# Designing a minibinder against a PemK/MazF family toxin

The target is a PemK/MazF family toxin from a type II toxin-antitoxin system.

Target sequence: MRHAGQIVLFRFPQTDRTQGKLRPALLLERLPGQFDDWLICMISSQLQQFVPGFDEIVQPNDDDFVQSGLKVASVIRIGRLAVMDGAVLLGATGEIDAERLRRIKTNLANWLTGSKQ

Starting binder sequence: QEVEFSEQQIKIILAIALYQLQEEFGLKDKEETLEFAVKNGFMSPYMAKRLKKWDEKEIKAYAQRFEERLRQ

The predicted pose of the binder on its target:
């Protein structure tokens, strides 16, 4: 059963709409209602995409790296958001620890509340 | 101890996600973006119907404001 904090794979389409590459994403929250729609953020191995003070990096020496199922140091891009139908999410590779998930959701929530400048 | 998003925060997140999808794939408007999203599993048909009812100008305003803040 899917839950927030899991890292899942999904097939990201190519610009020519052919079969895309598998991409990791972090499950943030299931949307209210009976349909299985998930708020997610993208995960990338391109560490230069890291936004200091906002994003998180899962590194090989972090306590939750092995349980995450990530293969290399990866950026959880909190500002790269999507909604995904659970039916297209492939199996979970693992999960991050609860403290990291709390920090990520807190960062996103604070960013959203600060948008009224 | 879990952070939960309010209904307003979820609405803003959905607006950002839709705008980001439109920009990434060069889609011309909200309708094309929603069709693309359903076809490729970016949202359920139910959620796409809800977003069709949202004002496109409001969606863009939410998304643009949050994108600007992310860069700062």

All structures and changes in binding described here are computed predictions, not measurements.

## The binder's fourth and third helices

The complex formed by the binder bearing L70V is likely about as tight as that of the parent, here the starting design. Leu70, in helix 4, rests against the target's Phe54 and Trp111, and the shorter valine still reaches both. Either aliphatic side chain seems adequate against these rings, and Leu70 stays.

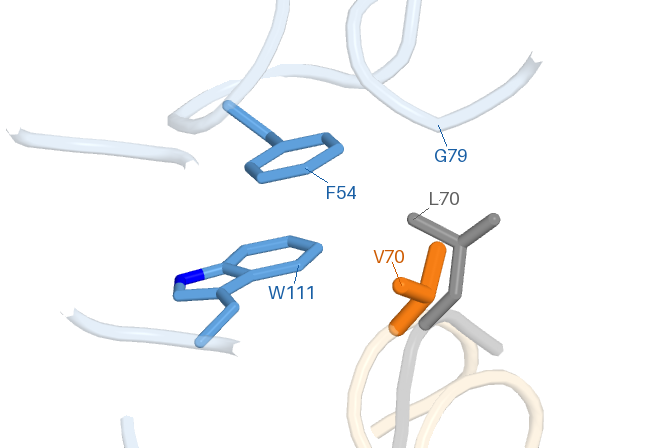
L70V beside target Phe54, Gly79 and Trp111, with the old side chain in gray, the new one in orange and target residues in blue. Here and below, any dashes link polar atoms that lie close in one sampled model; the text counts only contacts that most of the models share.

Swapping in R69E is expected to leave an equally good binder. Arg69, also in helix 4, lies against target Trp111. Glutamate keeps that contact and adds a hydrogen bond to it, while the binder's Leu70 loses touch with the same tryptophan. The sign of the charge appears to matter little, and the parent is retained.

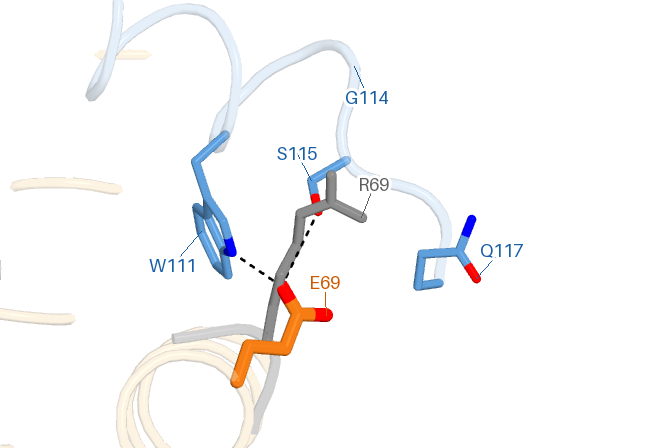
R69E with target Trp111, Gly114, Ser115 and Gln117.

The replacement Y46D leaves the predicted stability of the complex essentially unchanged. Tyr46, in helix 3, touches Phe35 in a target loop, and so does aspartate. Since a small acid can stand in for the ring, this aromatic pairing probably contributes little. Tyr46 stays.

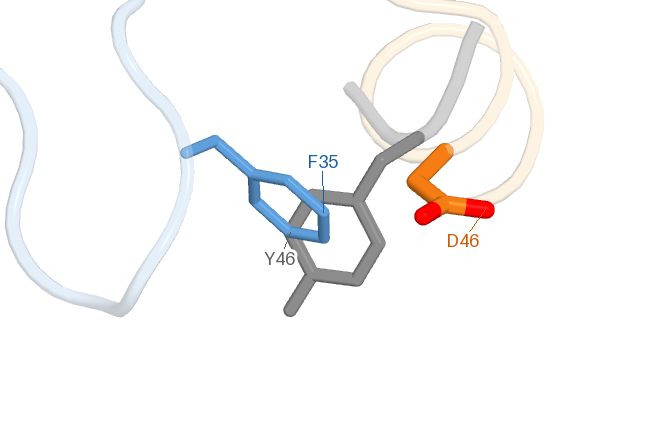
Y46D next to target Phe35.

## Helix 1 against the target's strands

The candidate carrying I13T underperforms the parent in predicted binding. Ile13 sits in helix 1 against the target's Leu39, Leu81 and Leu112. Threonine touches the same leucines, but brings a hydroxyl group among side chains that cannot hydrogen-bond to it. The cost of shielding that group from water may explain the loss, and the replacement is dropped.

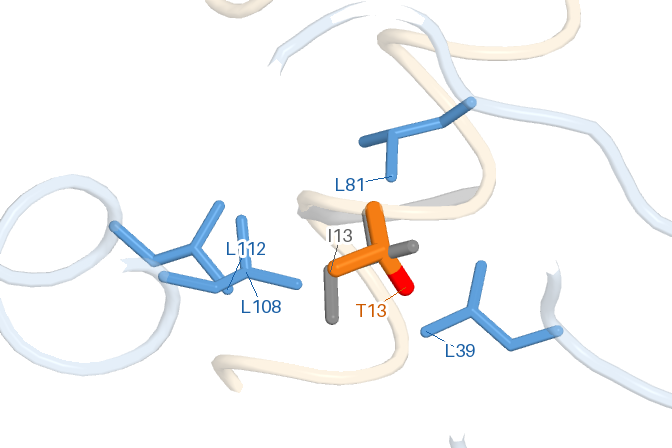
I13T among target Leu39, Leu81, Leu108 and Leu112.

Modelled engagement of the target wanes with Q20T. Gln20, further along helix 1, hydrogen-bonds to the backbone of target Gly79 and Leu81 and lies alongside Arg80. Threonine keeps only the Arg80 contact, and the binder's Ala17 and Leu70 also lose contacts. Although polar, threonine is probably too short to reach the backbone groups that the glutamine amide satisfies. Gln20 is kept.

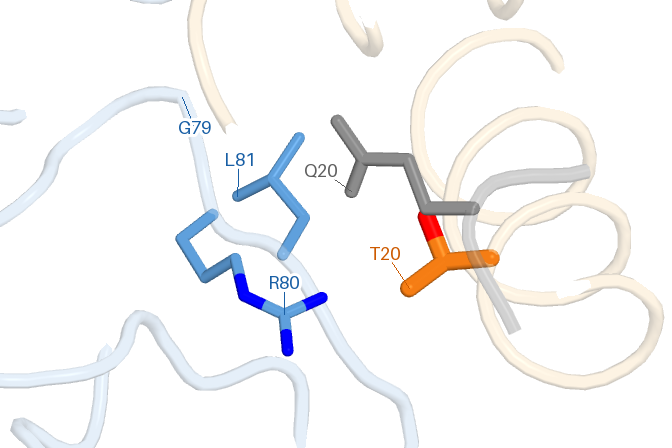
Q20T with target Gly79, Arg80 and Leu81.

Introduced into the binder, I13A improves the predicted affinity. Alanine gives up the isoleucine's contact with target Leu81 but still meets Leu39 and Leu112. Elsewhere, the binder's Leu14 shifts from target Val83 to Leu31, Met43 gains Val83, and Met47 gains Asp37.

A smaller side chain may let the binder settle more comfortably against the target, without the polar penalty suggested for threonine. The binder's Ile16 loses target Trp111 here just as it does with I13T, so that change cannot distinguish them. This candidate becomes the parent.

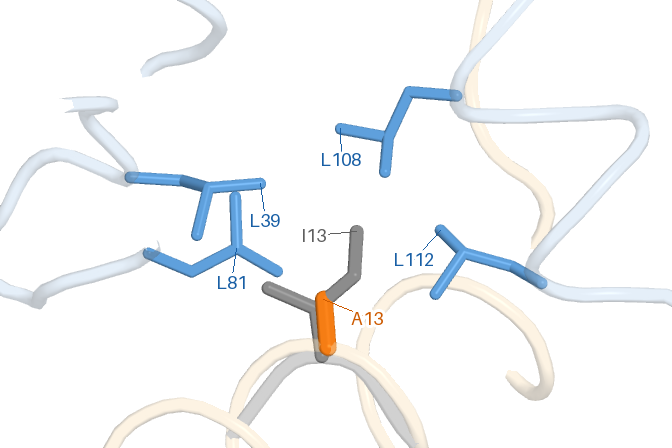
I13A with target Leu39, Leu81, Leu108 and Leu112.

## Helix 4 beside target Trp111 and Leu112

With F66I, the complex is likely much tighter than the parent's. In the parent, Phe66 spreads across target Gly79, Leu108, Trp111 and Leu112. Isoleucine touches only Trp111 and Leu112, and a backbone hydrogen bond forms between it and Trp111. The binder's Tyr62 also gains a hydrogen bond to the backbone of target Leu112, and Ile16 regains Trp111, while Arg69 loses its contacts.

A plausible reading is that the bulky ring holds helix 4 out of position for these hydrogen bonds. F66I is carried forward, so the parent now has both Ala13 and Ile66.

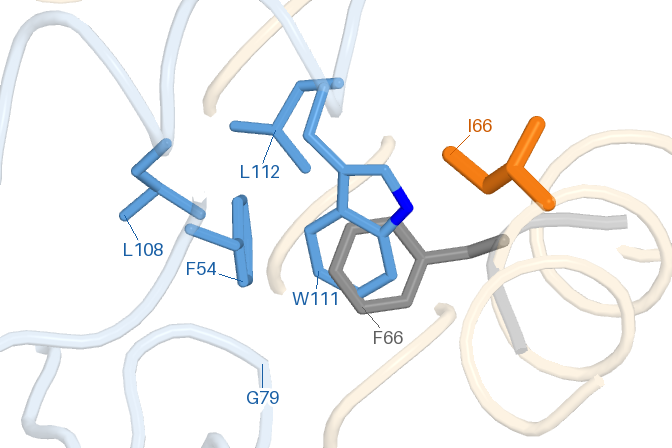
F66I with target Phe54, Gly79, Leu108, Trp111 and Leu112.

Swapping in Y62N is predicted to make a far weaker binder. Tyr62, a turn earlier in helix 4, supplies the newly formed hydrogen bond to the backbone of target Leu112. Asparagine makes no lasting contact with the target. Its amide can donate hydrogen bonds, but presumably cannot span the distance covered by a tyrosine ring and hydroxyl. Tyr62 stays.

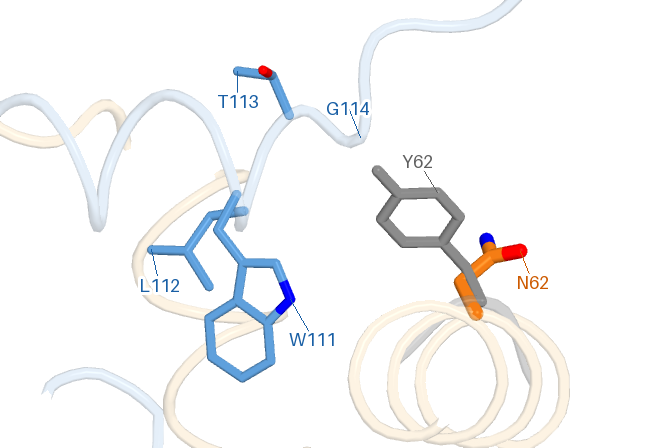
Y62N near target Trp111, Leu112, Thr113 and Gly114.

## Helices 1 to 3 across the target's face

M47R leaves the modelled complex about as stable as before. Met47, in helix 3, lies against target Leu31 and Asp37. Arginine keeps the Leu31 contact, forms a salt bridge with Asp37 and hydrogen-bonds to the backbone of Pro32. Meanwhile, the backbone hydrogen bond between binder Gly41 and target Asp85 disappears, as does the contact of binder Phe42 with target Phe10.

Arginine's long, flexible stem seems able to substitute for methionine, but its added polar interactions bring no net gain. The parent is unchanged.

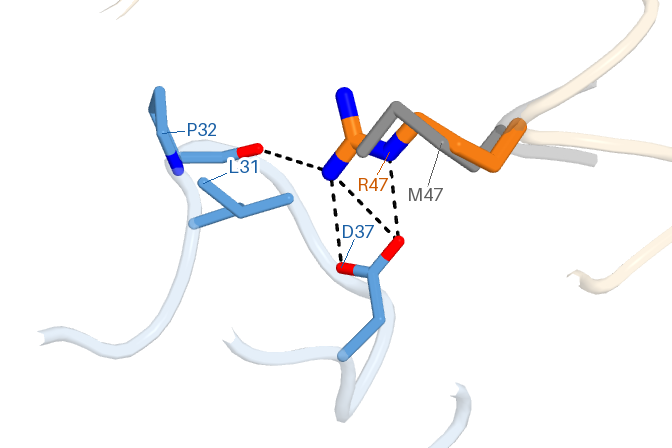
M47R with target Leu31, Pro32 and Asp37.

The I16V candidate falls short of the parent in computed binding. Ile16, in helix 1, meets target Leu81 and Trp111, and valine still touches both. The contacts do not clearly explain the decline, though a side chain one carbon smaller may fill this hydrophobic space less completely. Ile16 is kept.

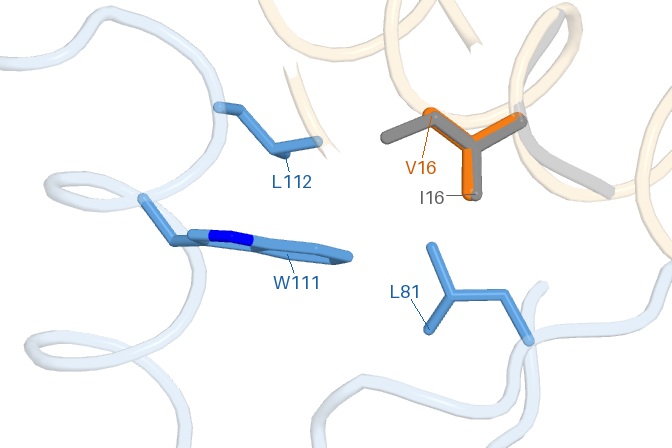
I16V with target Leu81, Trp111 and Leu112.

Predicted engagement of the target drops sharply with M47A. Where methionine lies against target Leu31 and Asp37, alanine loses Leu31 and only grazes Asp37 and Val83. The binder's Phe36 also loses target Pro13. The Gly41 and Phe42 interactions that vanish with M47R vanish here too, but alanine offers no long side chain in compensation. Position 47 seems to need that reach, and Met47 stays.

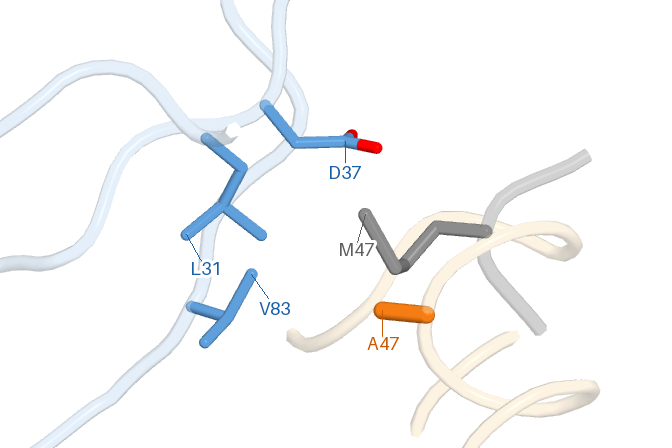
M47A with target Leu31, Asp37 and Val83.

With N40H in the binder, the expected affinity is conserved. Asn40, in helix 2, touches Pro13 in a target loop, and histidine does the same. Proline's ring offers no hydrogen-bonding partner, so an amide and an imidazole may simply provide similar cover. The parent keeps Asn40.

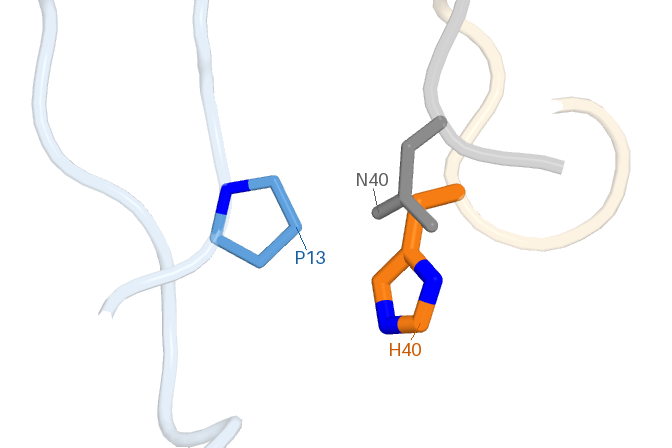
N40H beside target Pro13.

## Around target Leu112

The complex formed by the binder bearing I66M is likely looser than the parent's. Methionine preserves the backbone hydrogen bond and the contact with target Trp111, but loses Leu112. Hydrophobic character alone is evidently not enough at this helix 4 position. Compact, branched isoleucine appears to fit better than either flexible methionine or bulky phenylalanine, and it is retained.

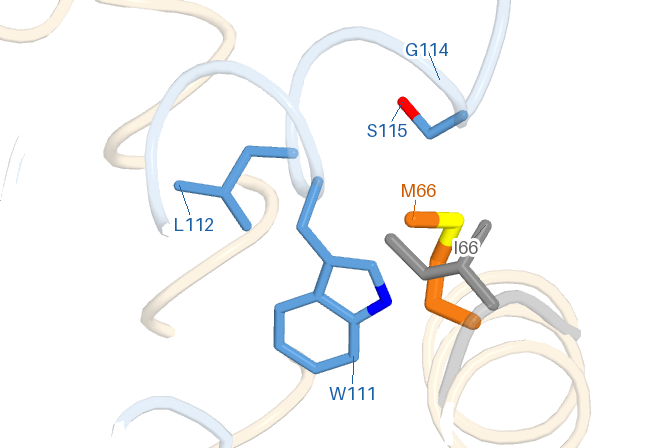
I66M with target Trp111, Leu112, Gly114 and Ser115.

Swapping in A13N is expected to leave a much weaker binder. Ala13 nestles against target Leu39 and Leu112, whereas the asparagine candidate yields no reliable model of the complex, so its contacts cannot be described. A larger, polar group among leucines is a likely cause. That fits the whole series at position 13, where alanine is favored over isoleucine and both polar replacements lose ground. Ala13 stays.

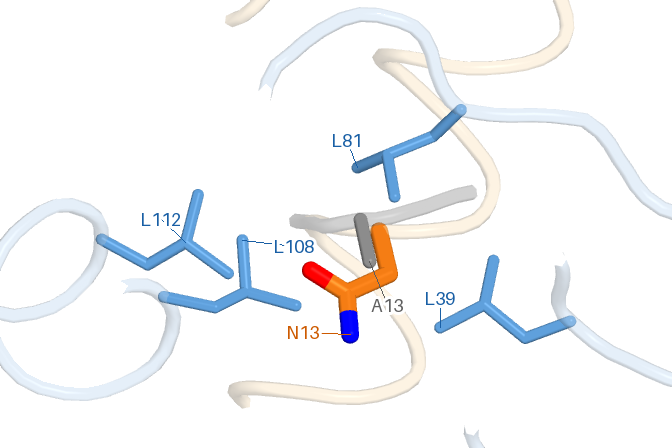
A13N with target Leu39, Leu81, Leu108 and Leu112.

## Helix 3 and the loop following target Leu31

R50I has no appreciable effect on the predicted stability of the complex. Arg50, in helix 3, only brushes target Pro32, Gly33 and Phe35, and isoleucine makes no consistent contact. The position appears too peripheral for either charge or hydrophobicity to count for much. The replacement is not adopted.

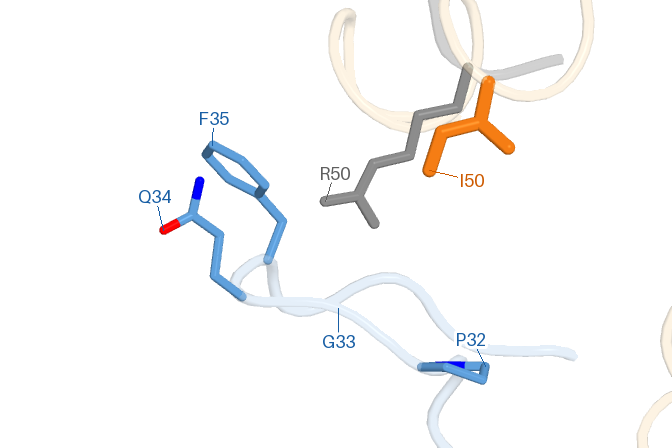
R50I near target Pro32, Gly33, Gln34 and Phe35.

The M47I candidate falls far behind the parent in predicted binding. Like methionine, isoleucine touches target Leu31 and Asp37, so its own contacts do not explain the result. Elsewhere, however, the binder's Leu14 loses target Leu31, Tyr62 loses its hydrogen bond to Leu112, and Ile66 no longer touches that leucine.

Branching close to the backbone may shift how the whole binder sits. Together with the arginine and alanine results, this suggests that position 47 needs a long side chain with an unbranched stem. Met47 is kept.

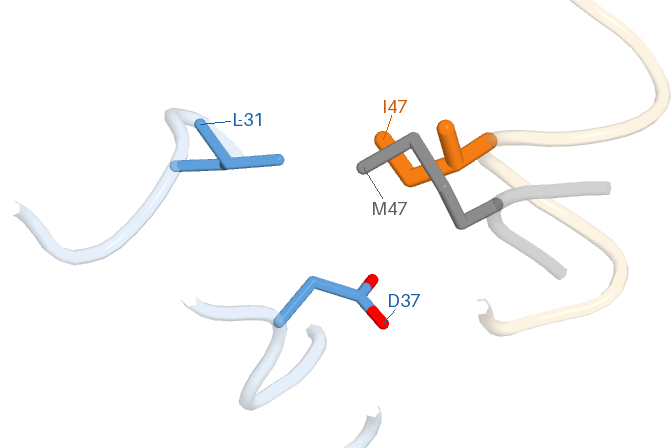
M47I with target Leu31 and Asp37.

## The resulting complex

The best design carries I13A and F66I. It is predicted to bind far better than the starting design, and its interface is modelled with confidence.

Final binder sequence: QEVEFSEQQIKIALAIALYQLQEEFGLKDKEETLEFAVKNGFMSPYMAKRLKKWDEKEIKAYAQRIEERLRQ

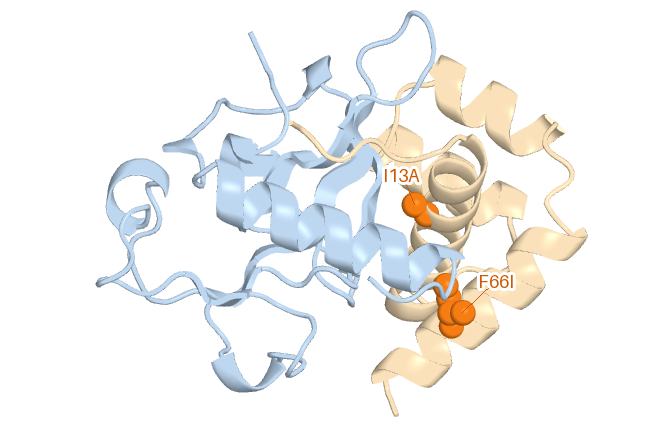
The whole final complex, with the target in pale blue, the binder in pale orange and the side chains changed by I13A and F66I as orange spheres.

## What this target wants from a binder

The predictions favor carefully sized nonpolar side chains against the target's Leu39, Leu81, Trp111 and Leu112. Among the residues tried, that means a small alanine at binder position 13 and isoleucine at positions 16 and 66. Both adopted replacements reduce bulk, yet trimming Ile16 is unfavorable, so size has to be judged site by site.

They also favor polar side chains long enough to reach the target's backbone: Gln20 for Gly79 and Leu81, and Tyr62 for Leu112. Beside target Leu31 and Asp37, binder position 47 does best with a long, flexible residue, either methionine or arginine.

Binder positions 40, 46, 50, 69 and 70 each tolerate the replacement tried, without predicted benefit. The final model also retains untested interactions, including binder Glu24's salt bridge with target Arg80 and binder Phe42's contacts around target Phe12 and Pro13.

The predictions argue against polar groups at binder position 13, shorter side chains at 16, 20 or 62, small or beta-branched residues at 47, and phenylalanine or methionine in place of Ile66.